# Mutating a nanobody against the small subunit of assimilatory nitrite reductase

The target was the small subunit of assimilatory nitrite reductase (NAD(P)H) from Pseudomonadota, or possibly one domain of it, and the binder was a nanobody (VHH) of 126 residues. Every structure and binding effect described here was predicted by computation, and none was measured.

Target sequence: MKDWTAVCSLDELPRLGARRVARARGMPVALFRTGDDRVFALLDRCPHKGGPLSQGIVYGDGVACPLHNQTISLADGHARAPDEGCTPTFACKLEDGRVWLDAEELAAKALDLQAPVAGPCAKAQA

Starting design: QVQLQESGGGLVMTGGSLRLSCAVSGRILSISDMAWFRQAPGKEREFVSGMRWGLGTTYSADSVKDRFTISRDKTKNTVYLQMNSLKPEDTAVYYCAANEEIVLEIVTEPDEFDYWGQGTQVTVSS

Predicted structure:
């Protein structure tokens, strides 16, 4: 069950860019805005070496990691072939000019991911 | 690179009103939260009232929530503090503060703010 909380307005996000949302526990969430004004949320951590995805280059529906230029799909957090790995996603929506995240996920999801996560993404992690 | 300039302080009688202004310049698009703090002689700087810049959500310390109102004018890049029913214990230097990071919880501690104005004196006489 989703417990939506507004975290910012859309105009606070750069188009084709990102902004970090800090959490009391766990790594920040990277909040992305595409060129066509869709919003996505991923843990601010590249799956290979842990680089901050919020500093990556947003391209189409993906973001290129700033450390190793790996492209991560914004919708599902999966590295695109030939790279492997995934980054946790956070439920995210745009409504009434505001960007909403699930407060339950923010409190509990991906709190202890310190090491890079490499390898094929698990099919059932959604 | 964000500059904050307070104005509107002065001497006022008990029961009176003042409106403080905080003009924001520089890299305005990087601001997330803004707040007013105050510091009376011999006391630590304390939170008065704050707001989410983009969302417009406001919050105030219990001691002032019935008398003080924070607001903003996005076209003027200005935050206001309307102070009504002033008491001698409201005498202090009032500071405007801002931070860049989007946070999920209310930000009320001085060390959580990145930018500060120089302060404006408010003196409430009996």
């Amino acid at each position: 069950m989703k417990d939506w909380t507004a975290v910012c307005s859309l105009d606070e996000l750069p188009r084709l860019g990102a902004r970090r949302v800090a959490r009391a526990r766990g790594m920040p969430v990277a909040l992305f805005r595409t060129g066509d004004d869709r919003v996505f949320a991923l843990l601010d951590r590249c799956p290979h070496k842990g680089g901050p995805l919020s500093q990556g280059i947003v391209y189409g529906d993906g973001v290129a990691c700033p450390l190793h230029n790996q492209t991560i799909s914004l919708a599902d957090g999966h590295a695109r072939a030939p790279d492997e790995g995934c980054t946790p996603t956070f439920a995210c929506k745009l409504e009434d000019g505001r960007v909403w995240l699930d407060a339950e996920e923010l409190a509990a999801k991906a709190l202890d991911l310190q090491a890079p996560v490499a390898g094929p993404c698990a099919k059932a992690q959604a | 690179q964000v500059q904050l300039q307070e104005s509107g302080g002065g001497l006022v009688m008990t029961g009176g009103s003042l409106r403080l202004s905080c003009a924001v310049s520089g890299r305005i698009l990087s601001i997330s939260d803004m707040a007013w703090f105050r510091q009376a002689p011999g006391k630590e700087r304390e939170f008065v009232s704050g707001m989410r810049w983009g969302l417009g959500t406001t919050y105030s310390a219990d001691s002032v929530k019935d008398r003080f109102t924070i607001s903003r004018d996005k076209t003027k890049n200005t935050v206001y503090l309307q102070m009504n029913s002033l008491k001698p214990e409201d005498t202090a230097v009032y500071y405007c503060a801002a931070n860049e990071e989007i946070v999920l919880e209310i930000v009320t501690e001085p060390d959580e703010f990145d930018y500060w104005g120089q302060g404006t004196q408010v003196t409430v006489s009996s």

Residues are numbered sequentially along each chain, without an antibody numbering scheme. The starting design met the target with all three binding loops, or CDRs. In CDR3, Ile102 lay against target Cys8, Arg19 and Val21 and shared a backbone hydrogen bond with target Ala22. Beside it, binder Glu101 touched Ala22, and binder Leu104 rested on target Val21, Arg23 and Leu106.

Target Arg19 was hydrogen-bonded to the binder's backbone at Ser30 and Ile31 in CDR1 and at Glu100 in CDR3. Leu55 in CDR2 covered target Ala6, Val7, Cys8 and Arg98, and framework Lys74 formed a salt bridge with target Asp11. Each trial mutated the best binder so far, called the incumbent, and was compared with it.

Trial 1. The mutation p.Ile102Thr in CDR3 greatly reduced predicted binding. Threonine kept the contact with target Val21 and the backbone bond to Ala22, and it hydrogen-bonded to Arg19, but it lost isoleucine's packing against Cys8 and Arg19. The bonds from binder Ser30 and Glu100 to Arg19 also disappeared. A smaller, polar side chain seemed a poor exchange for nonpolar bulk.

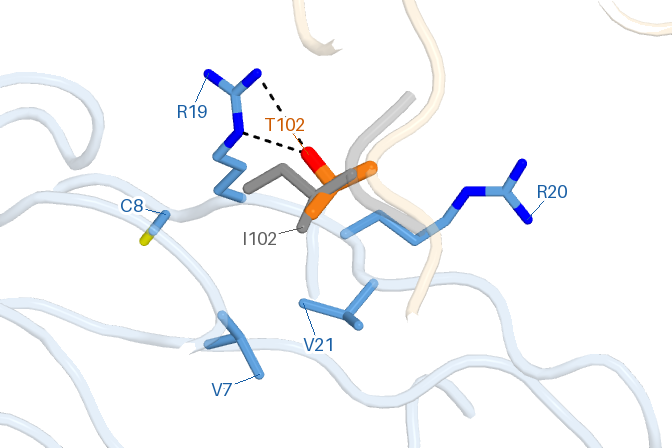
The p.Ile102Thr site is shown with the old side chain in gray, the new one in orange, and target Val7, Cys8, Arg19, Arg20 and Val21 in blue. In every panel, a dashed line is a polar contact in that particular model; the text follows the consensus of the predictions, so the two can differ.

Trial 2. With p.Ile102Phe, the design was predicted to bind better. The ring retained isoleucine's contacts and also reached target Val7, Glu12 and Leu13, while the backbone now paired with Arg20 as well as Ala22. Binder Gly54 gained a backbone hydrogen bond to target Glu12, and binder Glu101 gained packing and a salt bridge with target Arg20, although binder Leu104 left target Arg23. Phenylalanine probably filled this largely nonpolar patch more completely. The variant became the incumbent.

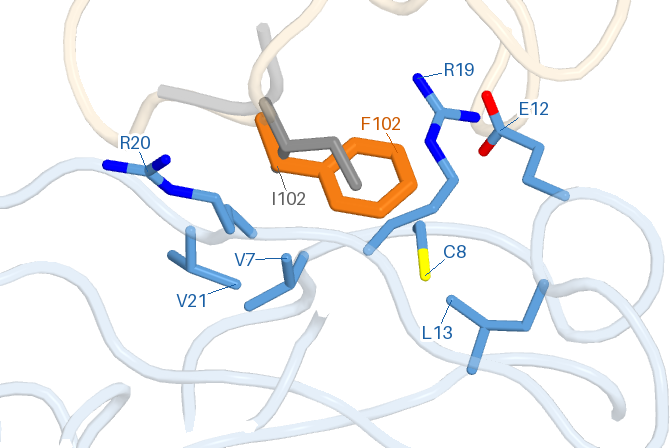
The p.Ile102Phe site is shown among target Val7, Cys8, Glu12, Leu13, Arg19, Arg20 and Val21.

Trial 3. The pairing of p.Gly54Asn in CDR2 with p.Leu104Met in CDR3 scored far below the incumbent. Gly54 had bonded through its backbone to target Glu12, and Leu104 had leaned on target Val21 and Leu106. The variant could not be placed reliably on the target, so its contacts were unknown. Crowding near Glu12 and a poorer fit of the flexible methionine were both possible, and the trial could not separate them.

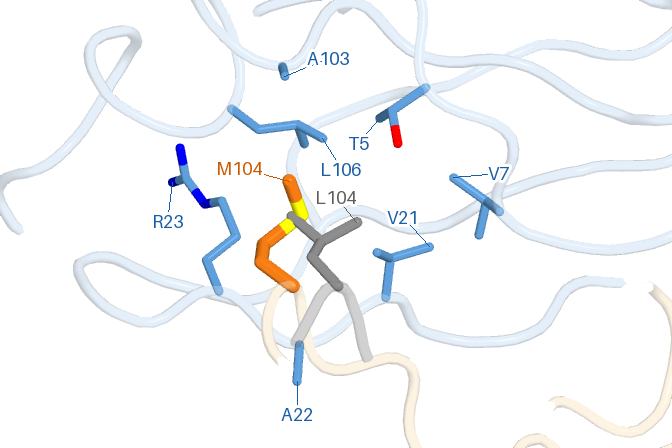
The p.Leu104Met site is shown near target Val21, Arg23 and Leu106, with the variant superimposed on the earlier design's pose.

Trial 4. After p.Ser32Ala in CDR1, predicted binding was essentially unchanged. Serine had only grazed target Glu12 and Arg19, and alanine did the same. The hydroxyl group apparently contributed little, and the incumbent was retained.

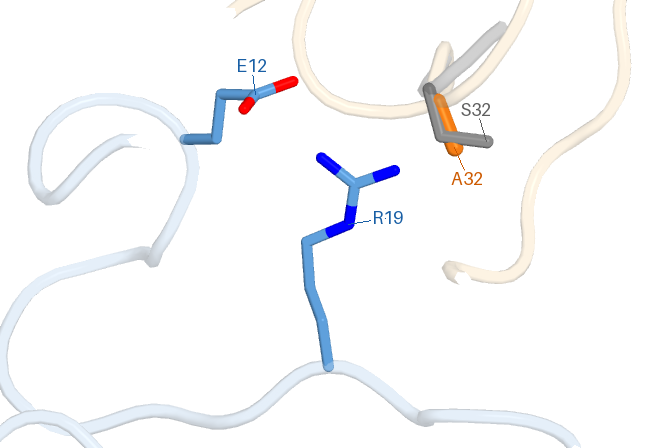
The p.Ser32Ala site is shown beside target Glu12 and Arg19.

Trial 5. A variant carrying p.Ile31Pro, p.Leu55Trp and p.Phe102Tyr, one mutation in each CDR, ranked far lower. The old residues had supplied a backbone bond to target Arg19, cover for the surface around target Ala6 and Arg98, and the ring between target Val7 and Val21. No trustworthy complex emerged for the variant. Tryptophan may have been too large, or tyrosine's hydroxyl unwelcome among nonpolar neighbors, but no single mutation could be blamed.

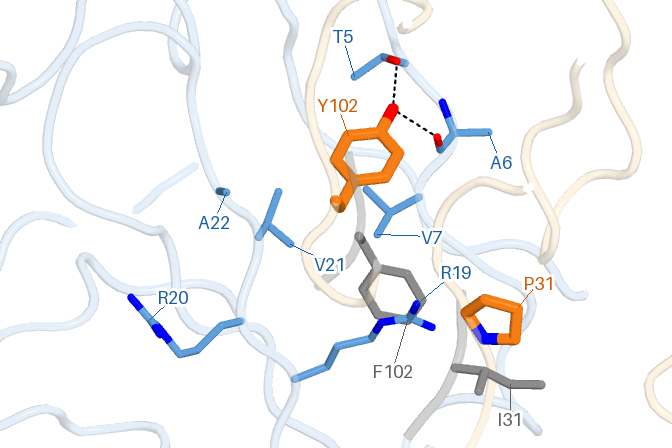
The p.Phe102Tyr and p.Ile31Pro sites are shown with target residues including Ala6, Val7, Arg19 and Val21.

Trial 6. Together, p.Ile31Pro and p.Ser32Ala improved predicted binding. Position 31 gave up its backbone bond to target Arg19, leaving both new residues in only faint contact with Glu12 and Arg19, while binder Leu29 settled against Arg19. Proline restricts the backbone and may have favored a useful shape of CDR1. The neutral result for alanine alone pointed to proline or to the combination, since proline was not tested by itself. Both mutations were carried forward.

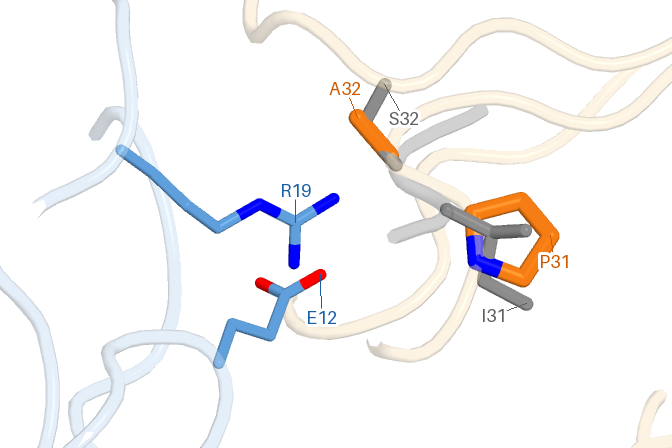
The p.Ile31Pro and p.Ser32Ala sites are shown next to target Glu12 and Arg19.

Trial 7. The design with p.Trp53His and p.Leu55Trp in CDR2 and p.Glu101Gln in CDR3 was predicted to bind much worse. In the incumbent, Trp53 brushed target Glu12, Leu55 lay over target Ala6, Val7, Cys8 and Arg98, and Glu101 formed a salt bridge with target Arg20. The variant's placement was too uncertain to interpret. Neutral glutamine could not have kept the charge pairing, and tryptophan at 55 would have needed more room, but their separate effects were unknown.

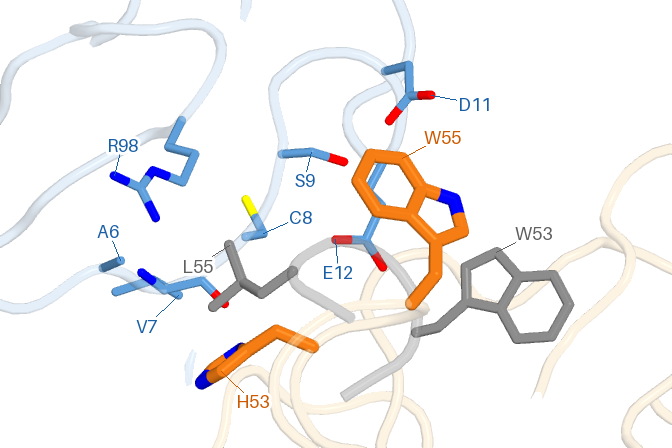
The p.Leu55Trp and p.Trp53His sites are shown near target Ala6, Val7, Cys8, Glu12 and Arg98, with the variant superimposed on the earlier design's pose.

Trial 8. Combining p.Ala32Met with p.Leu55Phe sharply reduced predicted binding. Ala32 had sat at the fringe of target Glu12 and Arg19, whereas Leu55 had fitted against the surface from Ala6 to Cys8 and against Arg98. Both mutations added bulk, and no dependable binding arrangement was found. Like trials 5 and 7, this suggested that an aromatic ring fitted poorly at binder position 55, although other mutations accompanied it each time.

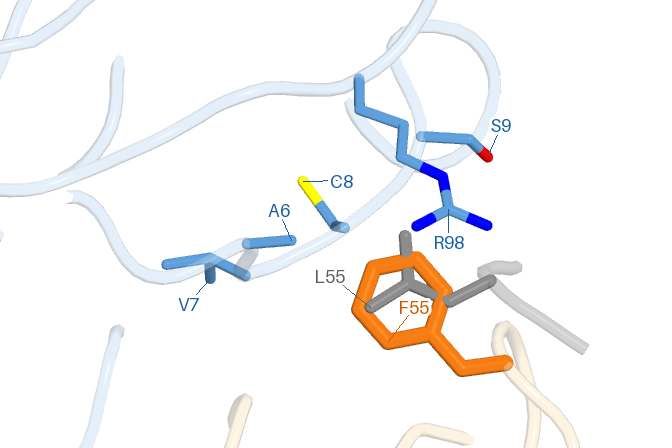
The p.Leu55Phe site is shown with target Ala6, Val7, Cys8, Ser9 and Arg98.

Trial 9. The p.Phe102Pro variant scored far below the incumbent. The nanobody adopted a different pose, with proline against target Ala6, Val7 and Arg98 and without this position's backbone bonds to Arg20 and Ala22. Proline lacks both the aromatic surface and the backbone amide hydrogen of phenylalanine, so it probably undermined packing and backbone pairing at once.

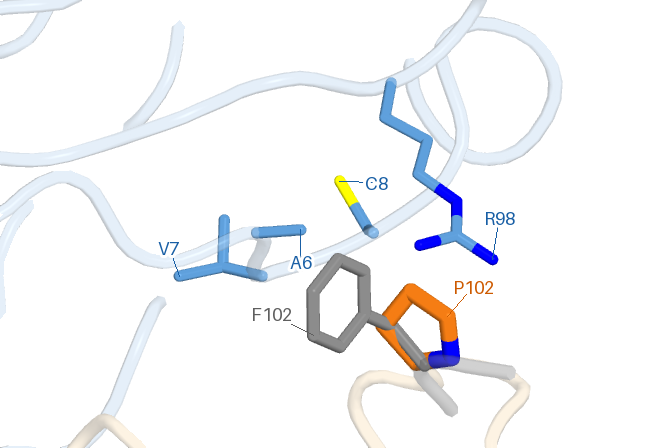
The p.Phe102Pro site is shown near target Ala6, Val7, Cys8 and Arg98, with the old binder superimposed on the new pose.

Trial 10. With p.Asp33Thr in CDR1 and p.Asn99Leu and p.Val107Thr in CDR3, the design ranked higher. None of these positions touched the target consistently, before or after. Elsewhere, binder Arg52 gained hydrogen bonds to the backbone of target Ala6 and Val7, and binder Leu29 moved off target Arg19. An indirect effect on loop shape was plausible, but the contacts did not reveal which mutation mattered. All three joined the incumbent.

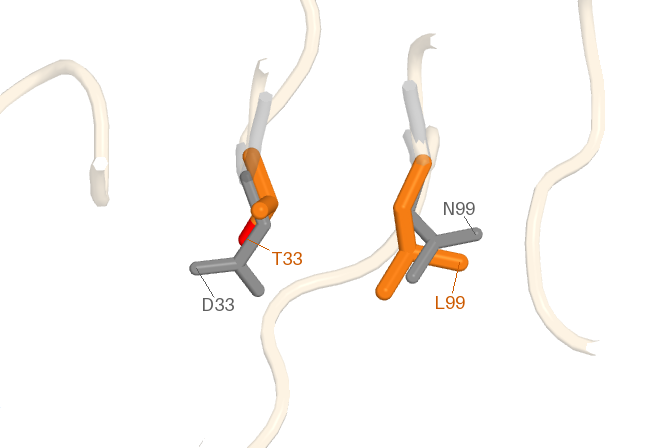
The p.Asp33Thr and p.Asn99Leu sites are shown, with no target residue close enough to be drawn.

Trial 11. Introducing p.Leu29Ser in CDR1 and p.Arg52Leu in CDR2 left predicted binding about the same. Leu29 had by then been resting on target Pro14, whereas serine only skimmed Arg19. Leucine at 52 could not replace arginine's bonds to target Ala6 and Val7. Binder Ser30 also lost its bond to Arg19, and binder Leu104 its contact with target Val21. These losses did not explain the level outcome, unless the contacts were worth little. The incumbent stayed.

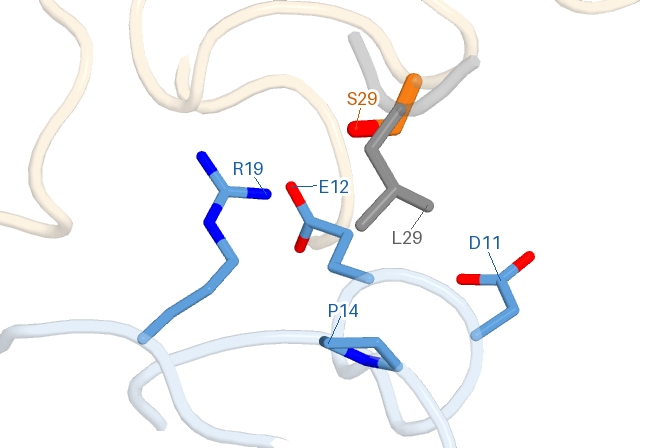
The p.Leu29Ser site is shown with target Asp11, Glu12, Pro14 and Arg19.

Trial 12. On its own, p.Leu29Ser ranked about level with the incumbent. Contact with target Pro14 again gave way to a light touch on Arg19, and binder Ser30 again lost its backbone bond. This edge of the interface appeared tolerant, and comparison with trial 11 suggested that replacing binder Arg52 had also made little difference. The mutation was not kept.

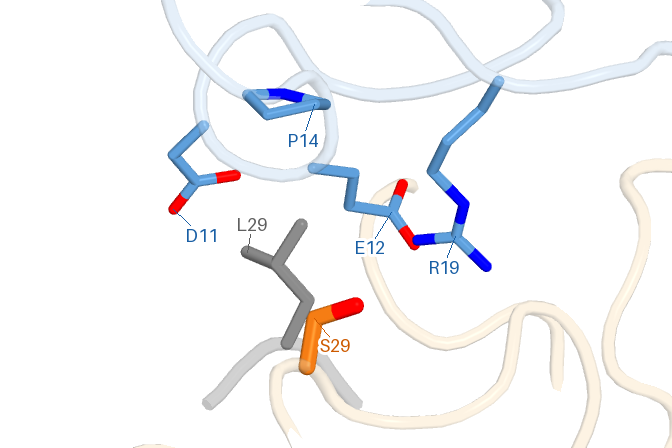
The single mutation p.Leu29Ser is shown near target Asp11, Glu12, Pro14 and Arg19.

Trial 13. The CDR2 mutation p.Gly54Glu strongly reduced predicted binding. Glycine's backbone bond to target Glu12 was replaced by packing against that residue, which brought two acidic side chains together. Binder Arg52 lost its bond to target Ala6, binder Leu55 its contact with target Val7, and binder Lys74 its salt bridge with target Asp11. The added side chain probably displaced the loop, and charge repulsion may have added to the cost.

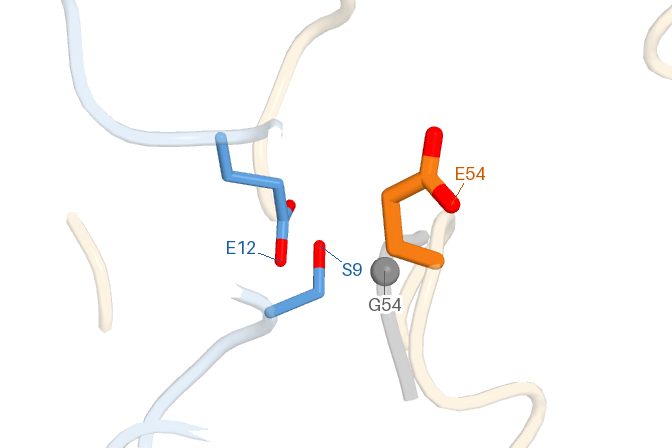
The p.Gly54Glu site is shown beside target Ser9 and Glu12.

Trial 14. The variant with p.Ile28Thr in CDR1 was predicted to bind about as well as the incumbent. Neither residue made a lasting contact with the target, which probably explained why a smaller, more polar side chain mattered so little. Isoleucine was retained.

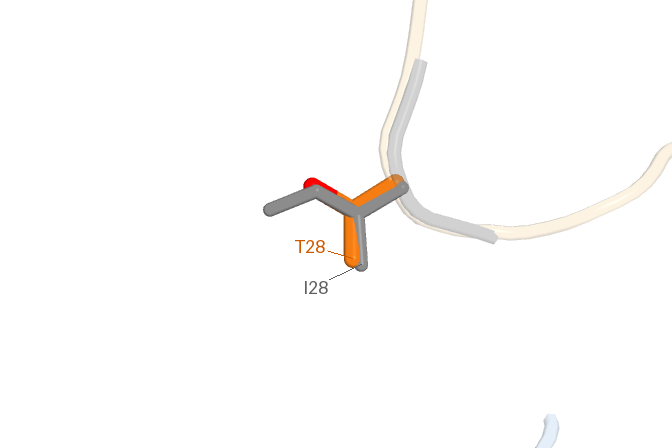
The p.Ile28Thr site is shown, with no target residue near enough to appear.

Trial 15. With p.Phe102Asp, the design ranked far lower. Phenylalanine had reached target Val7, Cys8, Leu13 and Val21 as well as Glu12 and Arg19, but the variant had no convincing placement. Aspartate is short and charged, so it would probably have left this space unfilled and been costly to remove from water, even with an arginine nearby.

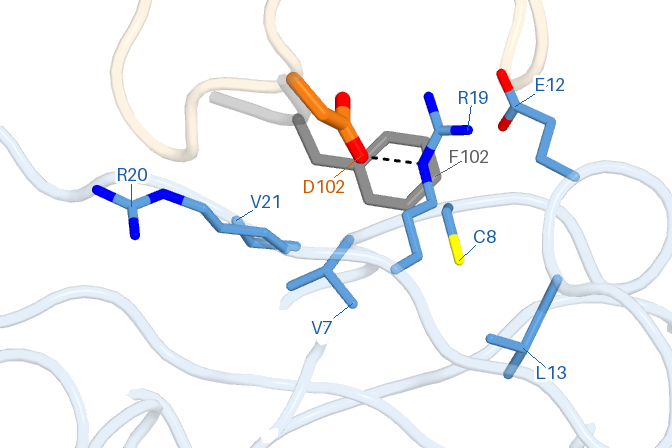
The p.Phe102Asp site is shown among target Val7, Cys8, Glu12, Leu13, Arg19, Arg20 and Val21.

Trial 16. Restoring two starting residues through p.Pro31Ile and p.Phe102Ile reduced predicted binding. Position 31 remained in marginal contact with target Glu12 and Arg19. Position 102 lost target Val7, Glu12 and Leu13 and the backbone bond to Arg20, while binder Leu29 and Arg52 lost their contacts too. Binder Glu101 gained target Ala22, and binder Leu104 gained target Val7 and Arg23, evidently without making up the difference. The result agreed with trials 2 and 6, though it did not divide the cost between the reversions.

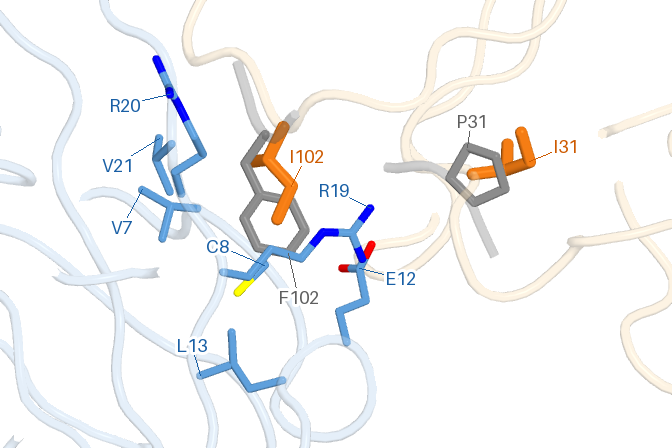
The p.Phe102Ile and p.Pro31Ile sites are shown with target residues including Val7, Glu12, Leu13, Arg19 and Val21.

Trial 17. The p.Gly54His variant scored far below the incumbent. In place of glycine's backbone bond, histidine lay against target Ser9 and Glu12 and made its own hydrogen bond to Glu12. However, binder Leu55 lost target Val7, and binder Leu104 lost target Val21. Since histidine and glutamate both fared badly, the likelier shared cause was lack of room or a need for glycine's backbone freedom, rather than charge alone.

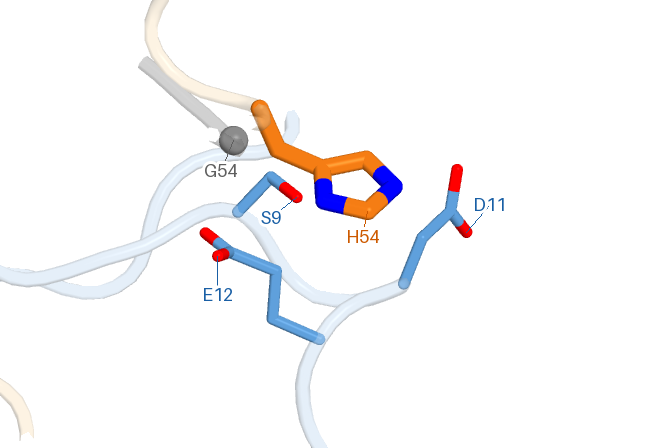
The p.Gly54His site is shown near target Ser9, Asp11 and Glu12.

The best design overall was the incumbent from trial 10, carrying p.Ile31Pro, p.Ser32Ala, p.Asp33Thr, p.Asn99Leu, p.Ile102Phe and p.Val107Thr. It ranked far higher than the starting design, and its interface was predicted with confidence.

Final design: QVQLQESGGGLVMTGGSLRLSCAVSGRILSPATMAWFRQAPGKEREFVSGMRWGLGTTYSADSVKDRFTISRDKTKNTVYLQMNSLKPEDTAVYYCAALEEFVLEITTEPDEFDYWGQGTQVTVSS

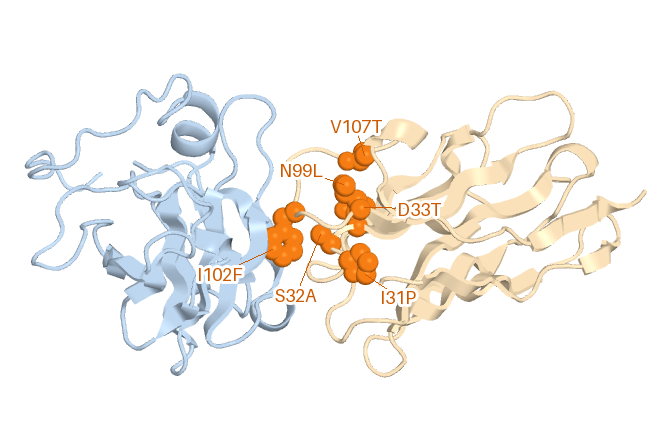
The whole final complex is shown with the target in pale blue, the binder in pale orange, and the side chains that differ from the start as orange spheres.

Against this target, the predictions most clearly favored phenylalanine at binder position 102, with its ring against target Val7, Cys8, Glu12, Leu13, Arg19 and Val21 and its backbone paired with Arg20 and Ala22. They also favored glycine at binder position 54, where the backbone bonded to target Glu12.

Around these, the best design kept Leu55 over target Ala6 to Cys8 and Arg98, Leu104 against target Val21 and Leu106, and salt bridges from Glu101 to target Arg20 and from Lys74 to target Asp11. None of those four binder residues was mutated alone, so the case for aliphatic side chains at the first two and complementary charges at the others was less direct. The predictions also favored Pro31 with Ala32, and Thr33 with Leu99 and Thr107, as groups that made little direct contact. Binder positions 28, 29 and 52 tolerated the replacements tried.

The changes to avoid, according to the predictions, were small polar residues, negative charge or proline at 102, and added side chains at 54. With less certainty, because they appeared only in combinations, the same applied to tyrosine at 102 and to aromatic rings at 55.